# Antibody Fv variants against Sphingobacterium RteC protein

Target, RteC (possibly a single domain): MNGILALQLSFDLMIYDVHKVDYDPIKEIEAFWNHYVLDTISAHILQLLSTYLNGGLGENRLLKDEEMQEFATALYRVLIAYCIANHRNIDLRKMQLSAQAEERIGKELELSRKVAEFFGRLSK

Starting Fv, with heavy (HC) and light (LC) chains each numbered sequentially: VH: QVQLVQSGAEVKKPGASVKVSCKASGYDFRYNSLNWMRQAPGQGLEWMGKISPATLLPTYADKFQGRVTFTLDTSISTAYMELSRLRSDDTAVYYCARTRLINYYFIIDYWGQGTLVTVSS VL: DVVMTQSPLSLPVTLGQPASISCRSSQSLVDLQGNSKLHWYLQKPGQSPQLLIYLASKRASGVPDRFSGSGSGTDFTLKISRVEAEDVGVYYCMQSLTNPDTFGQGTKLEIK

Co-folded model of the target and the binder:
């Protein structure tokens, strides 16, 4: 099966999966953040944009084509989960991340706070 | 604890097929692709390809295209590799191995115990 | 396919002495982020391979600091500062820049 056609089918089925009795948007969101962090996501998105801007020439890229397909699939799945959680008024504070994910997020937020404070001093 | 437990050794005749299983536990099967490698007796390692649980799409090395099929049963966290039209030079230990996201990159970081497949007349 | 060439193929070493293994790729393994997609594995006798070094120089979790990797582009080196009996086995470099992933021929490290 052509890789793009198989991905299109997978995306369609992900939306239909929200109607299954055992679909849990909290678990989908937990799985995503236990696997990805903001810094990683920004690097992967940057590669996607770079490949587009370079006319599809992606020599020596950060991710191979199938790895980028996995990332795009993960993004769409988590977007659906956030949409459904909001539609169903599900409390996202119930989310339980892995210890590693919590530590990584905490480190990123601390660094960004320091940067924001630095630029705040410059504007005064 | 991460585990990749493979099915037992197989003895096959030339022209037959073999299907090796690889059951994963101790990690989130959904986001970690499974690779298949083989190692002929006294020889080096050869990558056969991989399959993504996230997309259900396999990637095959050209050498094996048309003879190998990778499948998944996500309900039991198990991957399968089926190799058809076996030849004597397919005698090898077959490994499954997971890929994990480390420092922005997908890295093969844990291997199953291996499955010996012997093809003899 | 990217060809990975290791040297030496056989490496007898005295306990406690350093060891060095070379790996060369047929093309540059550096990606757009500046990392080399080159990894080192150890296969101990009777065992499956285990990850030692990823991205040329980064130690995998639980790997002792006597193992170090260096190099970039096409030329890479794995060093063991003081060889111990448990280090015996076959060392492989592997590239993951392009499919198929390809391995070097292996370097068999033995205690002499």

All structures and binding effects here were computed, and confirming them would take experiments.

## HC Ser33His/Ala54Lys/Thr55Arg

HC Ser33 in CDR-H1 hydrogen-bonded to target Glu70. In CDR-H2, HC Ala54 grazed target Ser10, Glu70, Thr73 and Arg77, while HC Thr55 lay against target Gln69 and Glu70. With His, Lys and Arg in their places, the variant ranked far worse, and the starting Fv remained the parent.

No reliable complex emerged. Three larger side chains may have crowded target Glu70, despite its favorable charge.

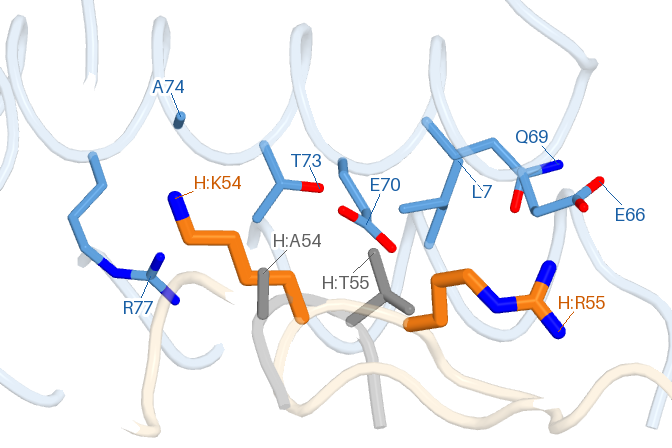
HC Thr55Arg/Ala54Lys is overlaid on the parent's pose, with old side chains gray, new ones orange, and target residues, including Gln69, Glu70 and Arg77, blue. Each close-up shows one of several predicted models, with close polar atoms joined by dashes; the text follows the consensus of the predictions, so the two can differ.

## HC Ser52Tyr/Phe106Leu and LC Ser96Tyr

HC Ser52 hydrogen-bonded to target Glu70, HC Phe106 contacted target Leu63 and Glu67, and the LC Ser96 backbone bonded to target Lys64. Predicted affinity fell sharply, and the swaps were dropped.

The binding geometry was uncertain. Two bulky tyrosines or the lost phenyl ring could have been responsible.

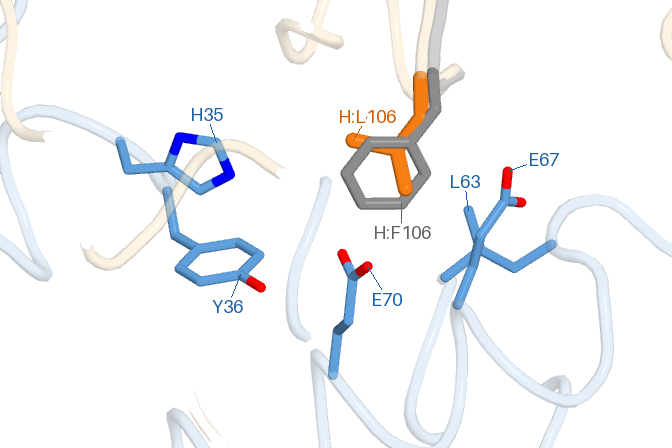
HC Phe106Leu is shown with target Leu63, Glu67 and Glu70.

## HC Arg30Val

HC Arg30 in CDR-H1 formed a salt bridge with target Glu28. Replacing it with valine was predicted to improve binding, and this variant became the parent.

Valine only brushed target Ala31 and Arg77, but contacts shifted elsewhere. HC Thr55 gained a backbone hydrogen bond to target Ser10 and traded target Gln69 for Thr73, and HC Leu57 reached target Leu7. HC Tyr31 and Ser52 lost some packing. The Fv may have settled more favorably without the long arginine; exposed salt bridges are often worth little.

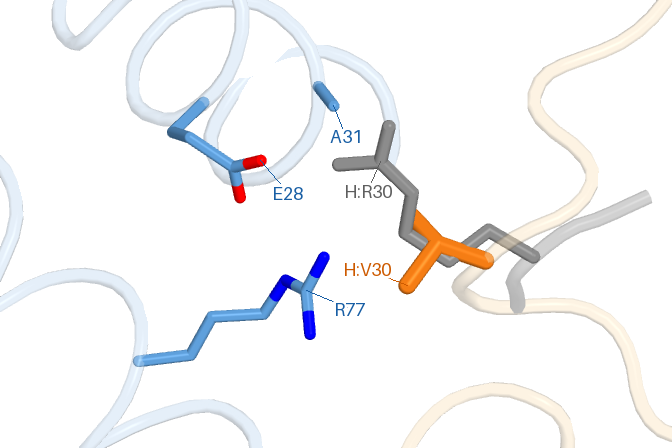
HC Arg30Val appears with target Glu28, Ala31 and Arg77.

## HC Leu101Tyr

HC Leu101 in CDR-H3 nestled against target His35, Tyr36 and Thr40. Predicted binding was weaker with tyrosine, so leucine stayed.

Tyrosine kept those contacts and hydrogen-bonded to target Thr40 and His44, but HC Tyr104 lost its backbone bond to that histidine. The new bonds perhaps failed to repay this loss and the cost of burying a hydroxyl.

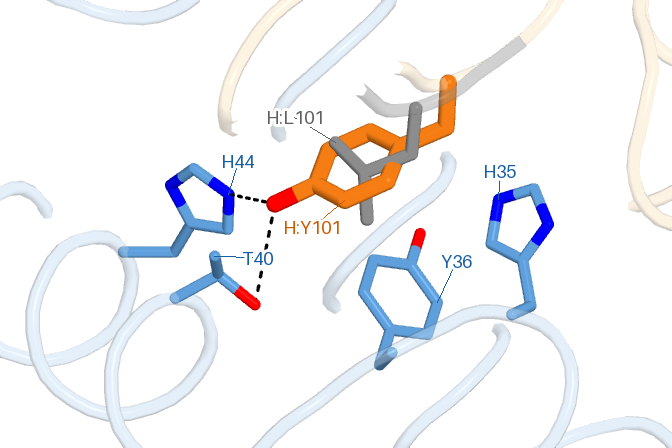
HC Leu101Tyr is drawn with target His35, Tyr36, Thr40 and His44.

## HC Asn103Gly and LC Leu32Val

HC Asn103 in CDR-H3 had no consistent target contact, while LC Leu32 in CDR-L1 shared a backbone-to-backbone hydrogen bond with target Asn60. The pair of swaps ranked better and was carried forward.

HC Gly103 made a backbone hydrogen bond to target Thr40, possibly because glycine allowed a closer approach. LC Val32 kept the bond to target Asn60 and added packing against Arg61. Neither swap was tested alone, so the credit could not be divided.

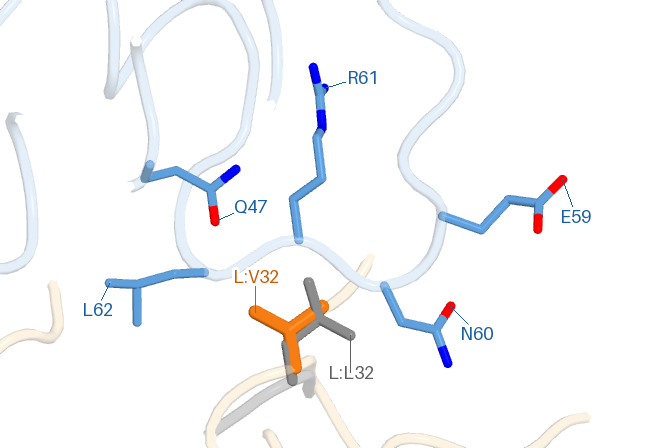
LC Leu32Val is shown beside target Asn60, Arg61 and Leu62.

## HC Phe106Tyr

In the new parent, HC Phe106 in CDR-H3 rested against target His44, Leu63 and Glu67. Tyrosine was predicted to be neutral, and phenylalanine was retained.

The ring met the same three residues, suggesting that the hydroxyl was tolerated but added nothing.

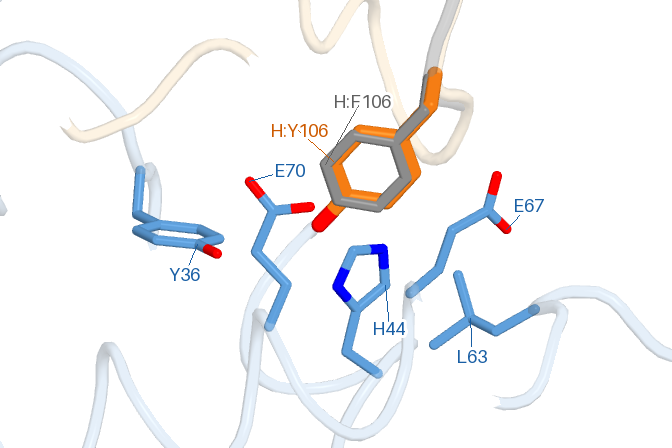
HC Phe106Tyr appears with target His44, Leu63 and Glu67.

## HC Tyr31Met and LC Asp31His/Asn99Asp

HC Tyr31 contacted target Ala31, Phe32, His35 and Ala74, with a backbone bond to the histidine. LC Asp31 skimmed target residues 60–62, and LC Asn99 hydrogen-bonded to target Lys64 and Glu66. The combination was predicted to be strongly deleterious and was discarded.

The Fv could not be placed reliably. Plausible causes included losing a well-packed ring and putting a negative charge beside target Glu66.

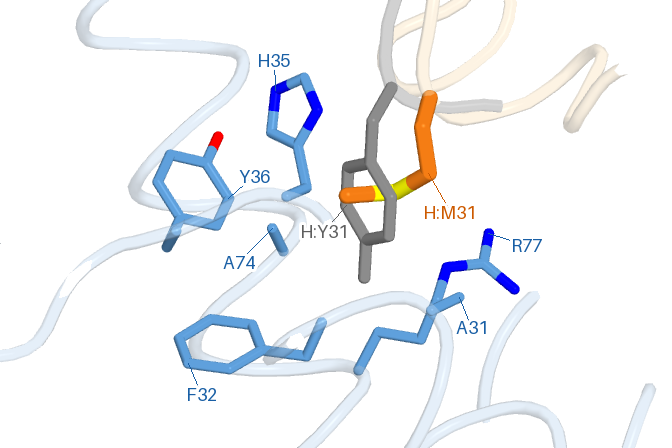
HC Tyr31Met is drawn with target Ala31, Phe32, His35 and Ala74.

## HC Leu101Ile and LC Val32Ile

HC Leu101 touched target His35, Tyr36 and Thr40, while LC Val32 engaged target Asn60 and Arg61. With isoleucine at both positions, predicted affinity fell, leaving the parent unchanged.

HC Ile101 reached only target Tyr36. LC Ile32 kept its backbone bond but lost target Arg61, as did LC Lys37. A new contact between HC Asp28 and target Ala31 evidently did not compensate. Branching nearer the backbone may have suited HC position 101 poorly, though that swap was not isolated.

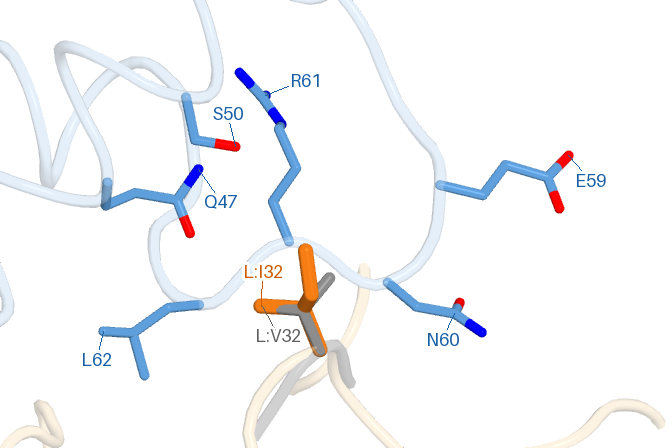
LC Val32Ile is shown with target Asn60, Arg61 and Leu62.

## HC Leu101Gly and LC Leu97Phe/Thr98Ile

HC Leu101 sat against target His35, Tyr36 and Thr40. In CDR-L3, LC Leu97 contacted target Asn60, and LC Thr98 scarcely reached target Lys64. This variant ranked far worse and was set aside.

There was no dependable structure to interpret. Glycine would have removed the leucine's packing, but the bulkier LC residues could also have interfered.

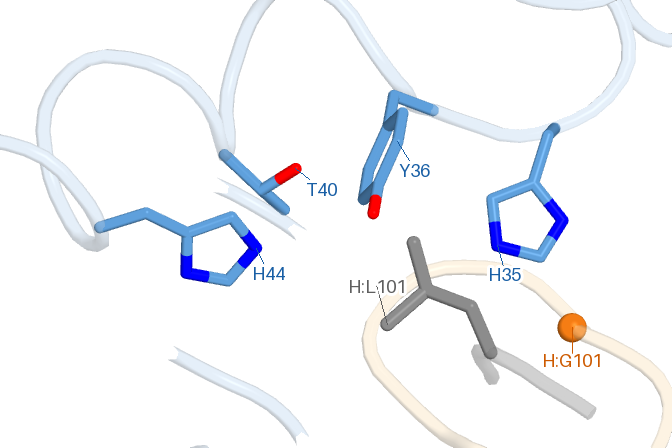
HC Leu101Gly appears with target His35, Tyr36, Thr40 and His44.

## HC Ser52Arg/Ala54Ile and LC Val30Thr

HC Ser52 hydrogen-bonded to target Glu70, and HC Ala54 made only glancing contacts nearby. The LC Val30 backbone bonded to target Asn60. Predicted affinity rose, and all three swaps entered the parent.

HC Arg52 lay along target Glu66 and Glu70, without a modelled salt bridge. HC Ile54 covered target Glu70, Thr73, Ala74 and Arg77. LC Thr30 kept the backbone bond to target Asn60, and LC Ser28 added another, while HC Tyr31 and Thr55 shed some contacts. Fuller packing against the target helix was a plausible explanation, although no single swap could be credited.

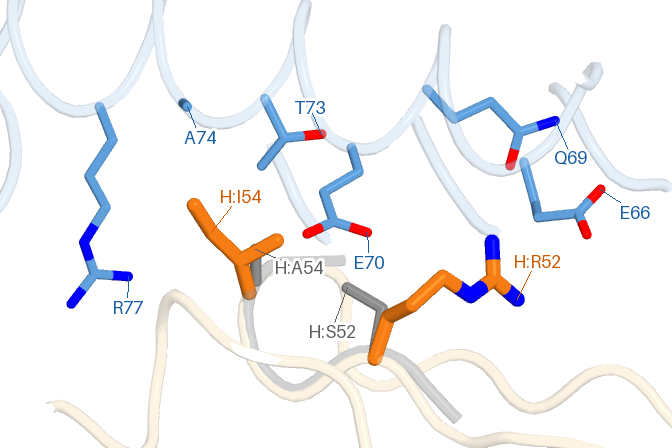
HC Ala54Ile/Ser52Arg is drawn with target Glu66, Glu70, Thr73, Ala74 and Arg77.

## HC Ile54Asn and LC Leu29Tyr/Val32Leu

HC Ile54 covered the target helix from Glu70 to Arg77, LC Leu29 had no lasting target contact, and LC Val32 met target Asn60 and Arg61. Predicted binding was much weaker, so the parent stood.

HC Asn54 bonded to the target Glu70 backbone but packed only against Thr73. LC Tyr29 stayed off the target, LC Leu32 merely brushed target Asn60, and LC Ser28 and Lys37 each lost a bond to that loop. Both patches may have suffered. Since LC Leu32 had held its backbone bond in the starting Fv, leucine alone seemed unlikely to explain the loosened loop.

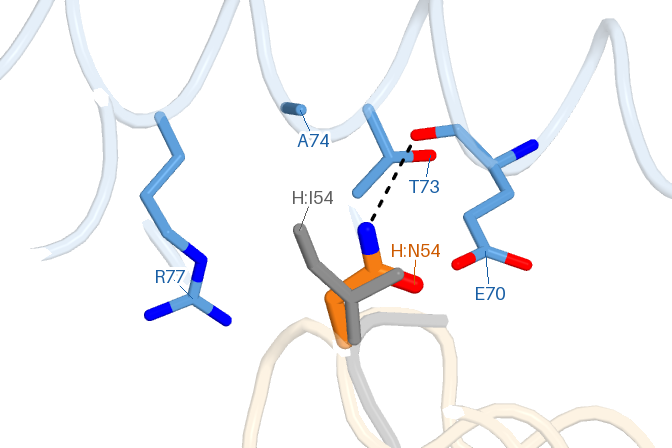
HC Ile54Asn is shown with target Glu70, Thr73, Ala74 and Arg77.

## HC Tyr105Arg

HC Tyr105 in CDR-H3 leaned on target Leu62. Arginine was predicted to impair binding severely and was not kept.

It still touched that leucine. Target His44 exchanged its contact with HC Phe106 for one with HC Leu101, and LC Ser28 lost its bond to target Asn60. These modest shifts hardly explained so large a drop; a charged, flexible chain was probably a poor substitute for a ring beside a hydrophobic residue.

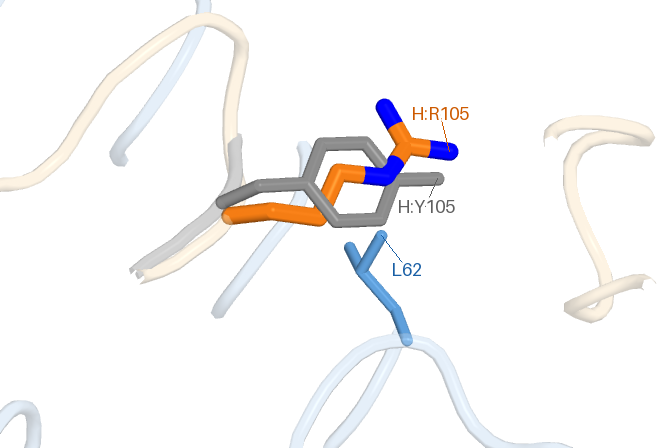
HC Tyr105Arg appears beside target Leu62.

## HC Arg52Leu/Gly103Arg and LC Val32Tyr

HC Arg52 contacted target Glu66 and Glu70, HC Gly103 bonded to target Thr40, and LC Val32 engaged target Asn60 and Arg61. The variant ranked far worse than the parent, which was retained.

The contacts did not explain this. All those interactions survived, HC Arg103 added a salt bridge to target Asp39, and LC Tyr32 hydrogen-bonded to target Gln47. Loop strain or the cost of stripping water from polar groups might have outweighed the additions.

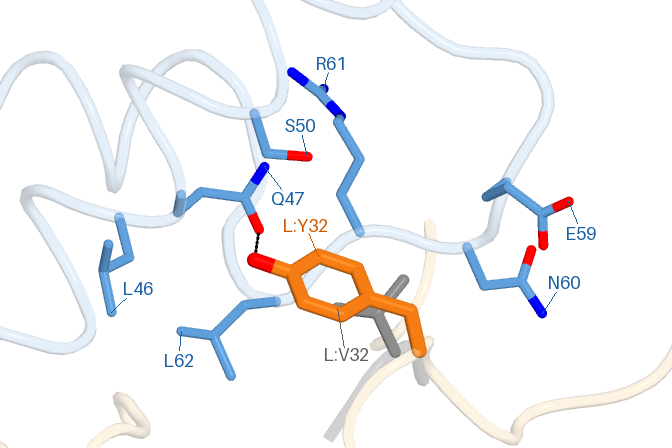
LC Val32Tyr is drawn with target Gln47, Asn60 and Arg61.

## LC Val32Ala

LC Val32 touched target Arg61 and bonded through its backbone to target Asn60. With alanine, predicted affinity was essentially unchanged, and valine stayed.

The hydrogen bond persisted while the packing disappeared, suggesting that this contact with target Arg61 contributed little.

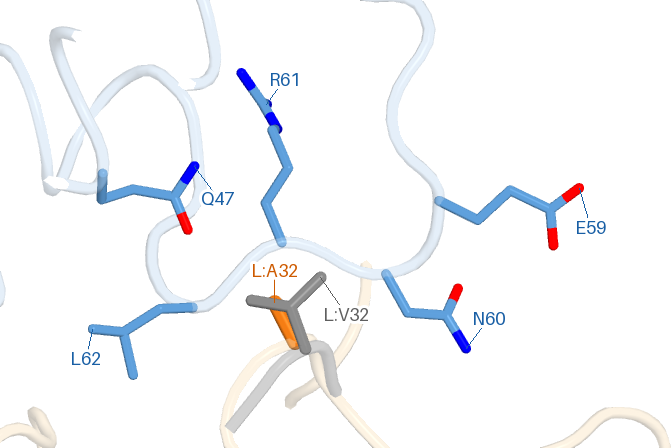
LC Val32Ala is shown with target Asn60, Arg61 and Leu62.

## HC Leu57Tyr/Tyr105Phe/Phe106Asn

HC Leu57 contacted target Ala6, HC Tyr105 met target Leu62, and HC Phe106 sat among target His44, Leu63, Glu67 and Glu70. Predicted affinity fell steeply, and none of the swaps was adopted.

No trustworthy binding mode was found. Replacing the well-surrounded phenylalanine with a small polar residue was a likely cause, but the other swaps could not be excluded.

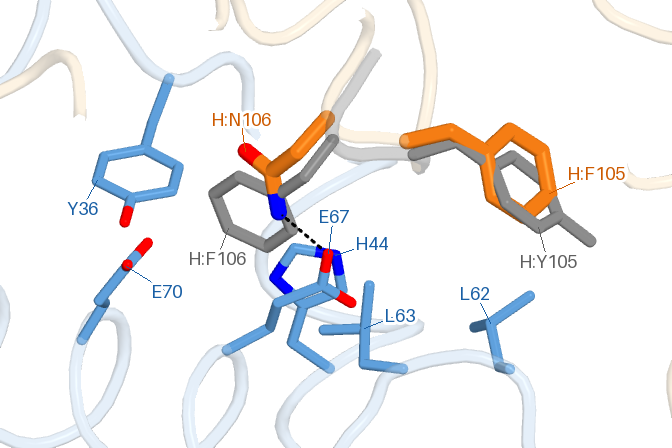
HC Phe106Asn/Tyr105Phe appears with target His44, Leu62, Leu63 and Glu67.

## HC Ile54Leu/Leu101Phe and LC Asn99Tyr

HC Ile54 lay against target Glu70, Thr73, Ala74 and Arg77, and HC Leu101 against target Tyr36 and Thr40. LC Asn99 hydrogen-bonded to target Lys64 and Glu66. Together the swaps were predicted to be highly deleterious, and the parent was kept.

The complex was too uncertain to assign contacts. The new rings may have caused crowding or disrupted the asparagine's hydrogen bonds.

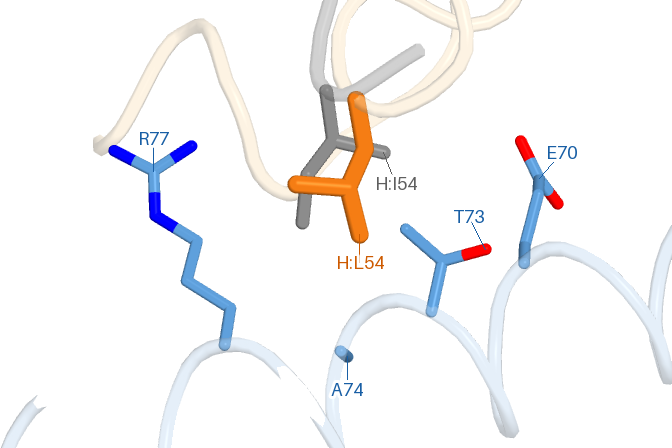
HC Ile54Leu is drawn with target Glu70, Thr73, Ala74 and Arg77.

## HC Arg30Val/Ser52Arg/Ala54Ile/Asn103Gly and LC Val30Thr/Leu32Val

The best design overall carried these six swaps. It ranked far better than the starting Fv, and its interface was modelled with confidence.

Its sequence: VH: QVQLVQSGAEVKKPGASVKVSCKASGYDFVYNSLNWMRQAPGQGLEWMGKIRPITLLPTYADKFQGRVTFTLDTSISTAYMELSRLRSDDTAVYYCARTRLIGYYFIIDYWGQGTLVTVSS VL: DVVMTQSPLSLPVTLGQPASISCRSSQSLTDVQGNSKLHWYLQKPGQSPQLLIYLASKRASGVPDRFSGSGSGTDFTLKISRVEAEDVGVYYCMQSLTNPDTFGQGTKLEIK

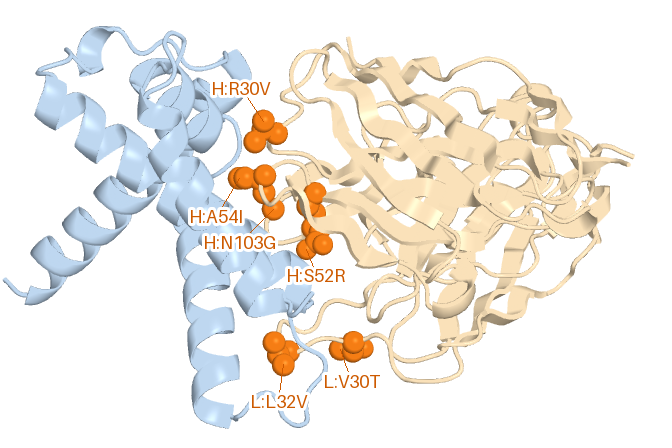
The whole final complex is shown with the target pale blue, the Fv pale orange, and side chains that differ from the start as orange spheres.

## What the predictions favored against RteC

The predictions favored a hydrophobic, aromatic CDR-H3. Leucine at HC 101 fitted target Tyr36 and Thr40, tyrosine at HC 105 suited target Leu62, and either phenylalanine or tyrosine served at HC 106. HC Tyr31 and Tyr104 also packed broadly, though the latter was never varied. Valine outranked arginine at HC 30. HC Arg52 and Ile54 along the target Glu70 helix, and a compact HC Gly103, were favored as parts of combinations.

The LC held target Asn60 largely through backbone hydrogen bonds, with valine or alanine sufficient at LC 32. Polar side chains supplied further anchors: LC Lys37 for the backbone of target Arg61 and Leu62, and LC Asn99 and Asp101 for target Lys64.

The clearest things to avoid were arginine at HC 105 and tyrosine at HC 101. Combinations that removed the rings at HC 31 or 106, or replaced HC Leu101 or LC Asn99, also ranked worse. Extra hydrogen bonds and salt bridges did not guarantee stronger predicted binding, and side chains that fitted the available space appeared to matter more.